Scientist: The target is a Mycobacterium glycosyltransferase: MTISMVPPAAALNPMAARSLVGLAGLPTILATGPFDDQADAEQLAAAFATVRSRCRAQLVLLGAGEYRTIVVRRSLAQGVGTSVHVIRDLTEDRWPYLIAAADVVVPNHTAEHTTLLDVLGAGRPVVAQADPTTVRLVVPASAGLIYRPGDVSGMAAALLRLLTTPSLRHGMGCRARTVARKYHLQRMAV

The starting minibinder is: MTEEEFEEKYSKFVEWLKELLEKGLKTKDELYDKLYEFVMASERPIDPDSPSSKKLREVMFGDD

A model of the two together, with the target as the first chain:
Amino acid sequence: MTISMVPPAAALNPMAARSLVGLAGLPTILATGPFDDQADAEQLAAAFATVRSRCRAQLVLLGAGEYRTIVVRRSLAQGVGTSVHVIRDLTEDRWPYLIAAADVVVPNHTAEHTTLLDVLGAGRPVVAQADPTTVRLVVPASAGLIYRPGDVSGMAAALLRLLTTPSLRHGMGCRARTVARKYHLQRMAV
Amino acid sequence: MTEEEFEEKYSKFVEWLKELLEKGLKTKDELYDKLYEFVMASERPIDPDSPSSKKLREVMFGDD
């Protein structure tokens, strides 16, 4: 069993965090890997292109996986590729800054759920593909928004809502931190 | 369906979960399964600001 820890962090200023990790001062979507499914990568790229038609956002791809290049290639073909950033070198000292730079996180639905709890514990809302675990962790806590598998327009709408509604984003982030802390305490009490 | 019709349906679903839990008929784990089924069958996305979402948080966590 891996104990899920909230990153030790002061509330980092997102603009300062973006500067430190080499990102533009723009609304930021952080997509975590692995990028190991082609359909998921194509869905992410299509959703990001839709977001870009209404919001000057940037997309950060964090992690490995052969289909990471699909996201980049599709985004270039759609005219938004210069707003996609790839972070290849993940070190534990960079993780807090990448999370602080993000307004919303898109977790890989096939990844271990400890990654989701780490994101929630950092106080960031998620836009997550619906499955039994993401619905359980996200919906009752109002810690983010859910989209059904394959629903590109629903994914884009969820991202846009969080990127363009700061009060909703802040409230969800607070509830995300609370629910992650409850799960952390439950695991430590065992 | 309209947002109002969906909110009514969602409200009734959350009341049903609350009754199941209060009467000891289902565990919270079993309620999460029903929530997943509701989400996958829903014609509209869950609105976290809706009254039903606030009530769902209270039912599942006991906090406001």
């Amino acid at each position: 069993m891996t104990i899920s820890m909230v990153p030790p962090a002061a509330a980092l200023n997102p603009m300062a965090a973006r500067s430190l990790v080499g990102l533009a001062g723009l609304p930021t979507i952080l997509a975590t890997g692995p990028f190991d499914d082609q359909a998921d990568a194509e869905q992410l790229a299509a959703a990001f292109a839709t977001v870009r038609s209404r919001c000057r956002a940037q997309l950060v791809l964090l992690g490995a996986g052969e289909y990471r290049t699909i996201v980049v290639r599709r985004s270039l073909a759609q005219g938004v590729g210069t707003s996609v950033h790839v972070i290849r070198d993940l070190t534990e000292d960079r993780w807090p800054y990448l999370i602080a730079a993000a307004d919303v996180v898109v977790p890989n639905h096939t990844a271990e759920h400890t990654t989701l709890l780490d994101v929630l514990g950092a106080g960031r809302p998620v836009v997550a593909q619906a499955d039994p675990t993401t619905v359980r962790l996200v919906v009752p806590a109002s810690a983010g928004l859910i989209y059904r598998p394959g629903d590109v327009s629903g994914m884009a709408a969820a991202l846009l809502r969080l990127l363009t509604t700061p009060s909703l984003r802040h409230g969800m982030g607070c509830r995300a931190r609370t629910v992650a802390r409850k799960y952390h305490l439950q695991r430590m009490a065992v | 369906m309209t947002e109002e019709e969906f909110e009514e349906k969602y409200s009734k679903f959350v009341e049903w979960l609350k009754e199941l839990l209060e009467k000891g008929l289902k565990t919270k784990d079993e309620l999460y399964d029903k929530l997943y089924e509701f989400v996958m069958a829903s014609e509209r996305p869950i609105d976290p600001d809706s009254p039903s979402s606030k009530k769902l948080r209270e039912v599942m966590f006991g906090d406001d």

Colleague: Every structure and change in binding here is predicted, not measured.

Scientist: The first step is D63E, at a binder loop aspartate that grazes target Lys182. Does it raise, lower or preserve predicted binding?

Colleague: It roughly preserves it. The glutamate finds no lasting partner, so its extra length probably matters little. The starting design remains our template, the best so far, on which each swap is made.

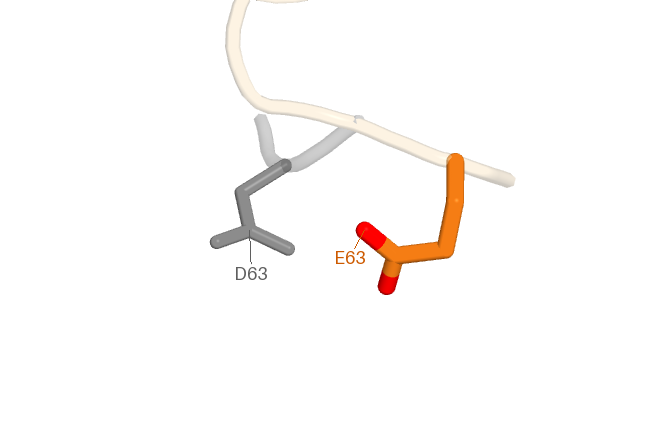
D63E is overlaid with the old side chain gray and the new orange; target residues, blue in other close-ups, are too distant to appear. Dashes in these pictures mark polar contacts in a single prediction; some don't hold up in repeat predictions, and the text doesn't count them.

Scientist: Next come Y32N and R57W. Binder Tyr32, in helix 2, rests against target Arg136 and Pro140. Binder Arg57, in helix 3, touches target Ala141 and Arg175 and hydrogen-bonds to Ser142. Is the variant expected to attach better?

Colleague: No, far less well, and it has no reliable placement. Losing the tyrosine ring or adding a bulky tryptophan could each be responsible.

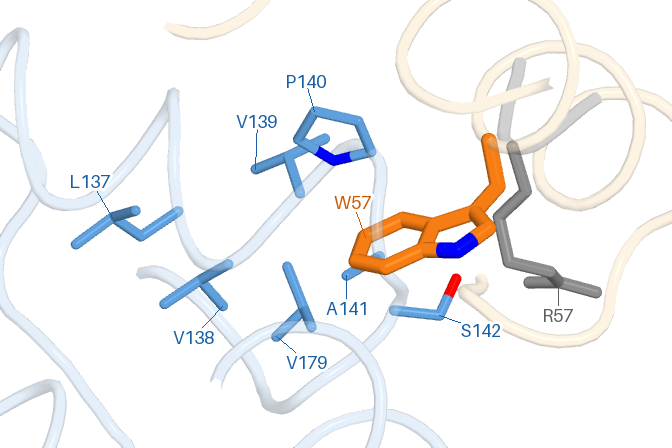
R57W is laid onto the earlier pose near target Pro140, Ala141 and Ser142.

Scientist: Binder Asp49, in the loop between those helices, forms a salt bridge with target Arg161. Where does D49P land relative to the template?

Colleague: Far below it in predicted binding, with no dependable pose. Proline removes the charge and restricts the backbone, and either might upset this loop.

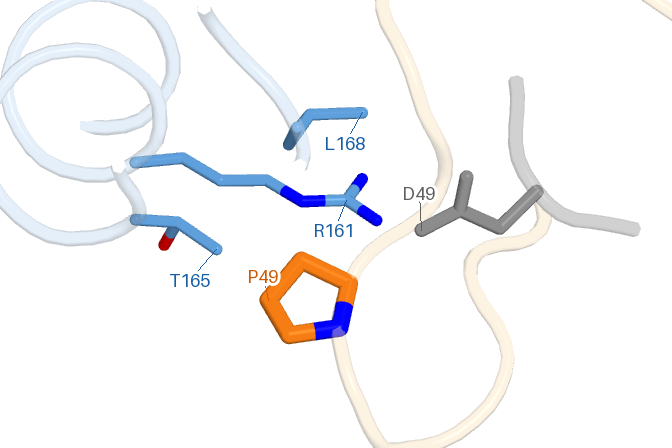
D49P is laid onto the earlier pose beside target Arg161, Thr165 and Leu168.

Scientist: Binder Pro48 touches target Leu145 and Met172, while binder Phe61 meets target Pro140, Ala141 and Val179. What do P48M and F61I together do to binding?

Colleague: They are predicted to leave it about the same. Methionine keeps proline's partners and adds target Val139 and Ser142. Isoleucine retains only Pro140 but gains a backbone hydrogen bond with target Lys182. Gains and losses may cancel, and neither swap is kept.

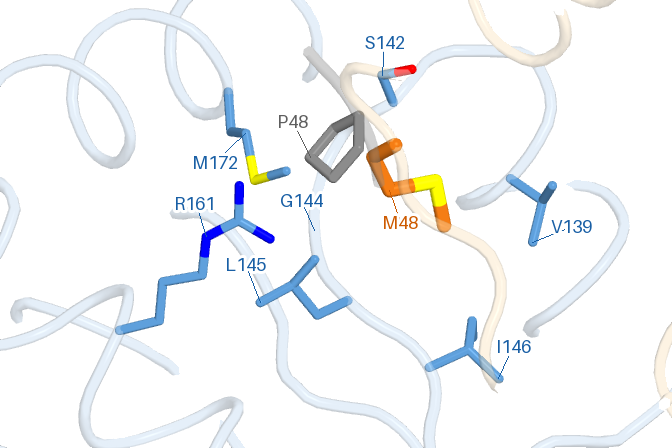
P48M is shown with target Val139, Ser142, Leu145 and Met172.

Scientist: Y32W changes the ring lying against target Arg136 and Pro140, and D47G replaces a loop aspartate paired with target Arg161. Does the binder attach better?

Colleague: No, it is predicted to attach less well. Tryptophan keeps the same neighbours, but glycine loses the salt bridge and only brushes target Leu145, while nearby contacts shift. The missing charge or a looser loop could explain it, though tryptophan may contribute.

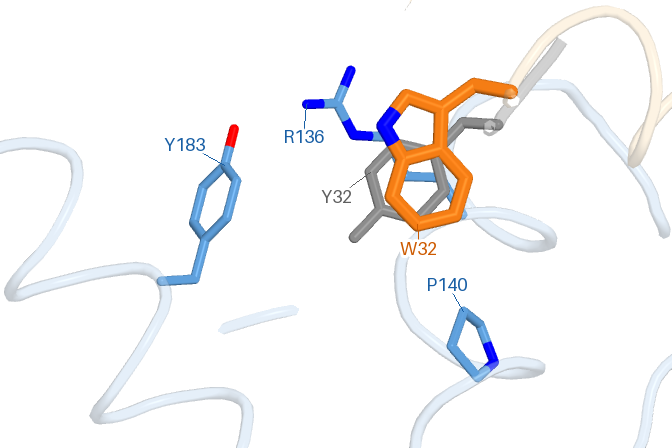
Y32W appears beside target Arg136, Pro140 and Tyr183.

Scientist: Binder Leu56, in helix 3, sits against target Pro140. Where does L56I land?

Colleague: Below the template in modelled binding. Isoleucine hardly reaches Pro140, and binder Met40 loses touch with target Arg148. Branching closer to the backbone probably puts the same bulk in a less useful place.

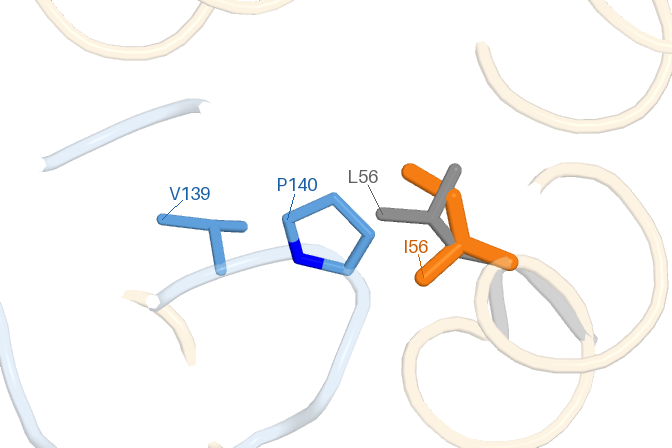
L56I is shown with target Val139 and Pro140.

Scientist: Binder Val39, in helix 2, contacts target Val135. Does V39F raise, lower or preserve binding?

Colleague: It lowers predicted binding sharply, leaving the binder's placement uncertain. A space that suits valine may be too tight for an aromatic ring.

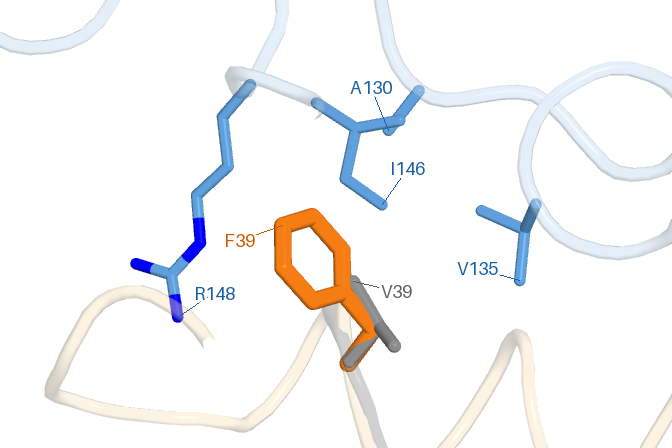
V39F appears among target Ala130, Val135, Ile146 and Arg148.

Scientist: Now take Y36V with I46R. Binder Tyr36 covers target Asp131, Pro132 and Val135, and binder Ile46 skims target Val139 and Leu145. Is attachment better?

Colleague: No, it is computed to be much poorer, with no trustworthy pose. Valine gives up a broad ring, and arginine brings charge toward a nonpolar patch. Either could be costly.

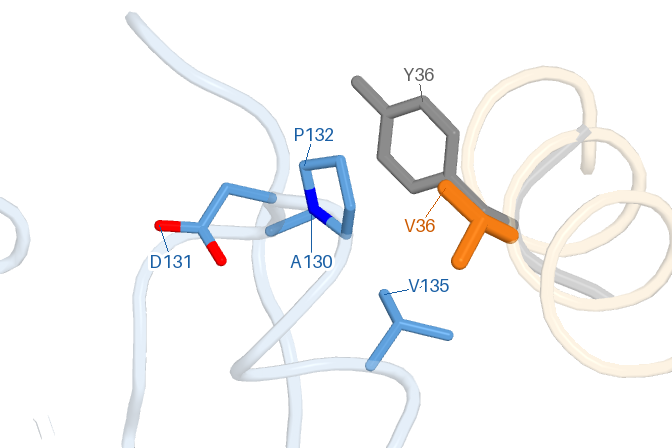
Y36V is laid onto the earlier pose near target Asp131, Pro132 and Val135.

Scientist: Binder Pro45, in the loop, has no stable contact with the target. Where does P45I fall against the template?

Colleague: Far above it in predicted binding. Isoleucine settles against target Leu145, Ile146, Tyr147 and Gly154, and binder Ile46 now engages target Val139, although binder Met40 leaves target Arg148. Covering this largely hydrophobic patch probably drives the gain, perhaps helped by freeing the backbone from proline. This variant becomes the template.

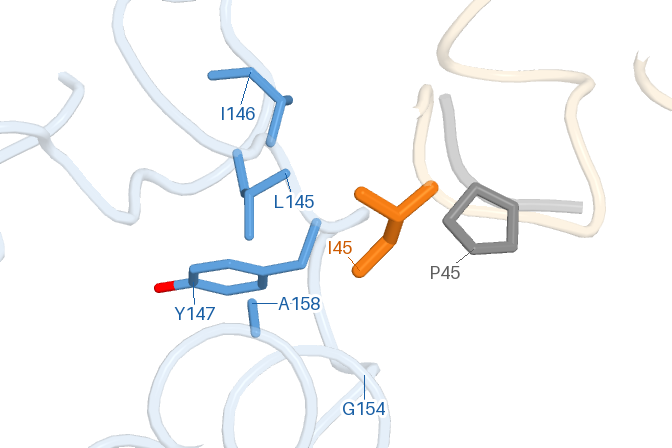
P45I is shown with target Leu145, Ile146, Tyr147 and Gly154.

Scientist: Y36H changes the ring over target Asp131, Pro132 and Val135, and D47W replaces an acidic partner of target Arg161. Which way does binding move, if at all?

Colleague: It is predicted to drop. Histidine keeps tyrosine's partners, and tryptophan lies against target Leu145, Ala157, Ala158 and Arg161. However, the salt bridge is gone, and binder Ile45 loses target Leu145 and Ile146. The new packing may not repay those losses, though neither swap is tested alone.

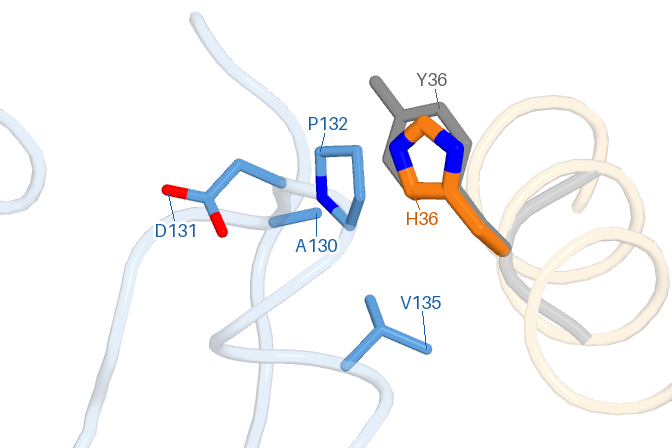
Y36H appears beside target Asp131, Pro132 and Val135.

Scientist: Back at binder Val39, against target Val135, does V39Y make the binder attach better?

Colleague: No, predicted attachment is far weaker, and no convincing pose emerges. Tyrosine fares like phenylalanine, strengthening the inference that there is little room here.

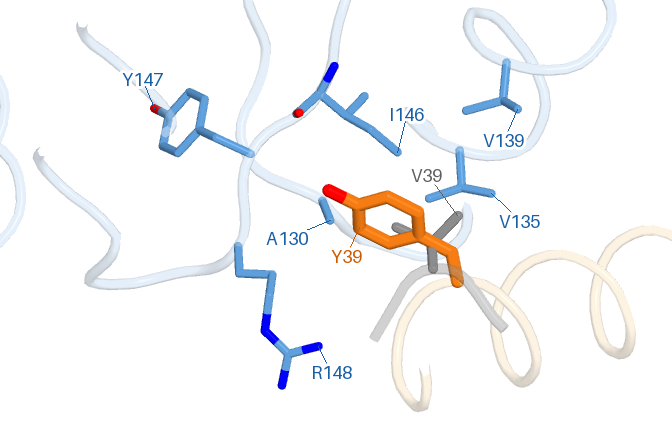
V39Y is shown among target Val135, Val139, Ile146 and Arg148.

Scientist: Binder Leu56 now touches target Val139 and Pro140. Where does L56A land?

Colleague: Far below the template in computed binding, without a settled placement. Alanine is probably too short to cover that surface. Together with L56I, this suggests that both leucine's reach and its shape matter.

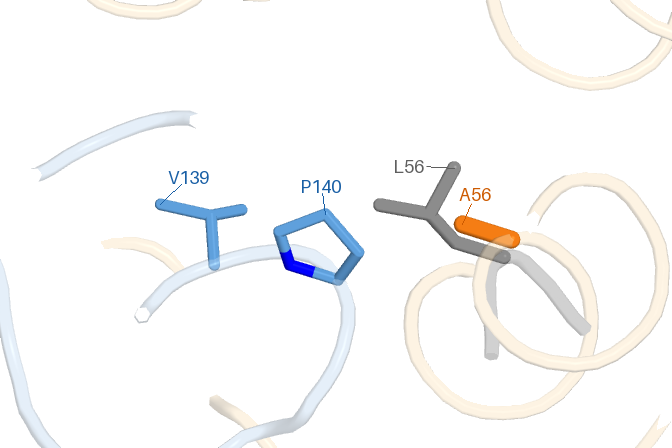
L56A appears with target Val139 and Pro140.

Scientist: Binder Arg57 hydrogen-bonds to target Ser142 and lies against target Ala141 and Arg175. Does R57H raise, lower or preserve binding?

Colleague: It raises predicted binding, and the swap joins the template. Histidine gives up those contacts and rests on target Pro140. Being smaller and mostly neutral, it probably relieves repulsion from the positive Arg175, which can outweigh a hydrogen bond. The earlier tryptophan also removed the charge, but it is bulkier and came with Y32N.

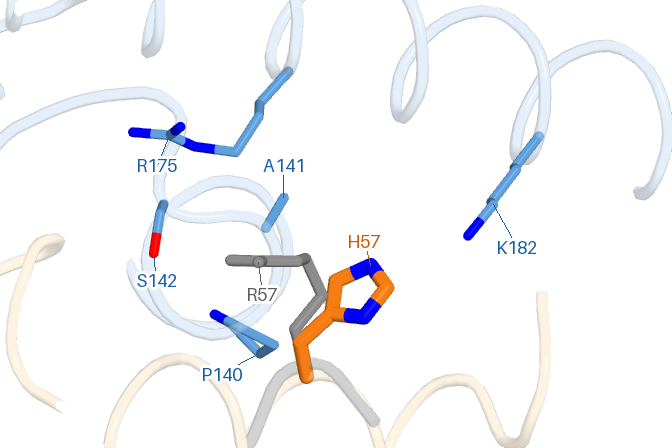
R57H is shown with target Pro140, Ala141, Ser142 and Arg175.

Scientist: D49E changes an acid paired with target Arg161, and M60F changes a helix 3 methionine touching target Pro140. Does the binder attach better with both?

Colleague: Yes, it is predicted to, and both carry forward. Glutamate keeps the salt bridge and also reaches target Leu168. Phenylalanine sits on Pro140, which binder His57 no longer touches. The longer acid, the ring against proline, or both could provide the benefit.

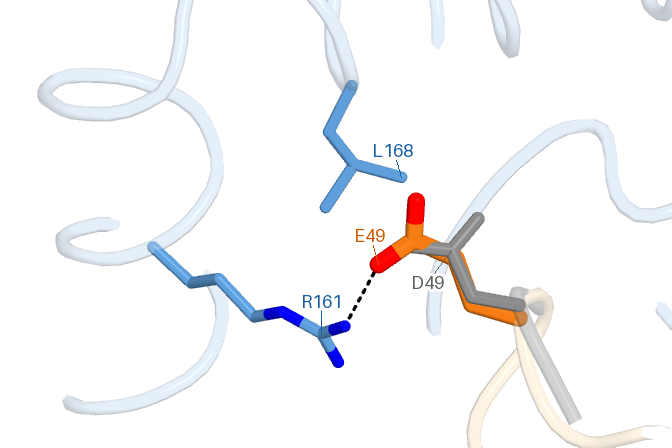
D49E appears beside target Arg161 and Leu168.

Scientist: Binder Ser42 makes a backbone hydrogen bond with target Arg148, and binder Glu49 meets target Arg161 and Leu168. Where do S42Q and E49D together land?

Colleague: Below the template in predicted binding. Glutamine keeps the backbone bond and aspartate the salt bridge, but the Leu168 contact disappears. Binder Pro48 also loses target Ser142, and binder Asp64 loses its salt bridge with target Lys182. That fits a preference for glutamate, although S42Q may share the blame.

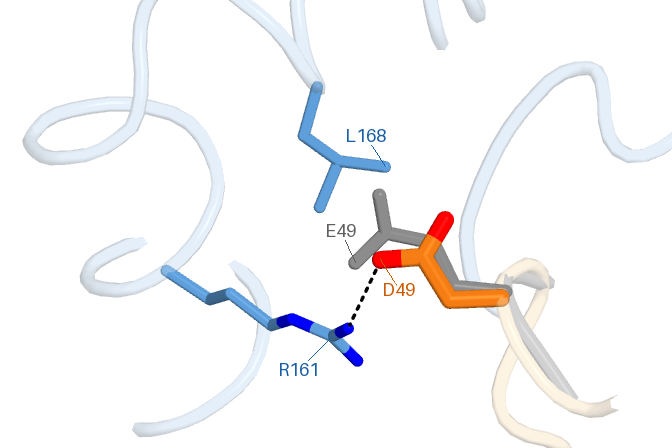
E49D is shown with target Arg161 and Leu168.

Scientist: Binder Pro48 nestles against target Ser142, Leu145 and Met172. What does P48L do to binding?

Colleague: It lowers it greatly in the prediction. Leucine keeps those partners and adds a backbone hydrogen bond with Ser142, but binder Ile45 loses target Leu145, Ile146 and Tyr147. Leucine may shift the loop and pull Ile45 away. Methionine seems tolerated in the earlier step, but it is unbranched and came with F61I, before Ile45 was present.

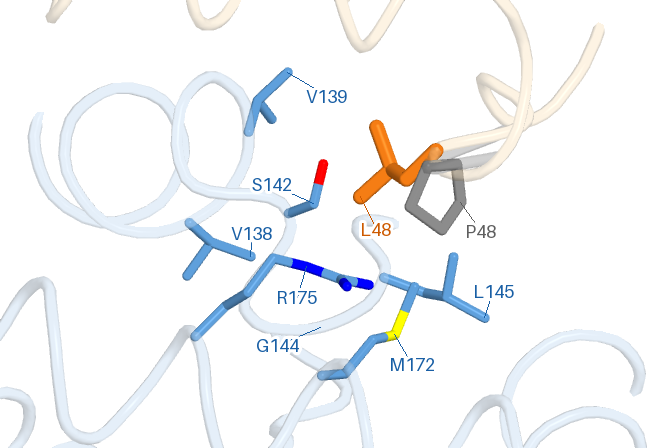
P48L appears among target Ser142, Leu145 and Met172.

Scientist: Which design is best overall?

Colleague: The one carrying P45I, D49E, R57H and M60F. It is predicted to bind far better than the start, with a confidently modelled interface: MTEEEFEEKYSKFVEWLKELLEKGLKTKDELYDKLYEFVMASERIIDPESPSSKKLHEVFFGDD

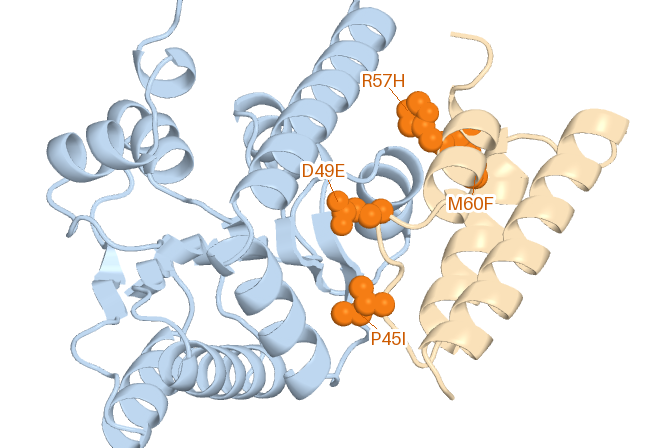
The final complex shows the target in pale blue and the binder in pale orange, with changed side chains as orange spheres.

Scientist: What does this target want from a binder?

Colleague: The predictions favor closely fitted nonpolar side chains, with acids facing the target's positive charges. In the binder's loop, the clearest gain comes from isoleucine at 45, covering target Leu145, Ile146, Tyr147 and Gly154. Binder Ile46 and Pro48 extend that packing, while Asp47 and Glu49 pair with target Arg161. Binder Met40 and Ser42 make backbone hydrogen bonds with target Arg148.

On the binder's helix 2, the favored design keeps a compact Val39 against target Val135, with Leu35 and the rings of Tyr32 and Tyr36 covering the surface nearby. On its helix 3, Leu56, Phe60 and Phe61 gather around target Pro140, and histidine is preferred to arginine at 57. Binder Asp29 and Asp64 add salt bridges with target Arg136 and Lys182, respectively.

The predictions argue against aromatic rings at binder position 39, shorter or differently branched side chains at 56, proline at 49 and leucine at 48. Less certainly, they discourage removing the acid at 47 or placing positive charge near target Arg175. Extra contacts appear to be a poor trade when they loosen binder Ile45.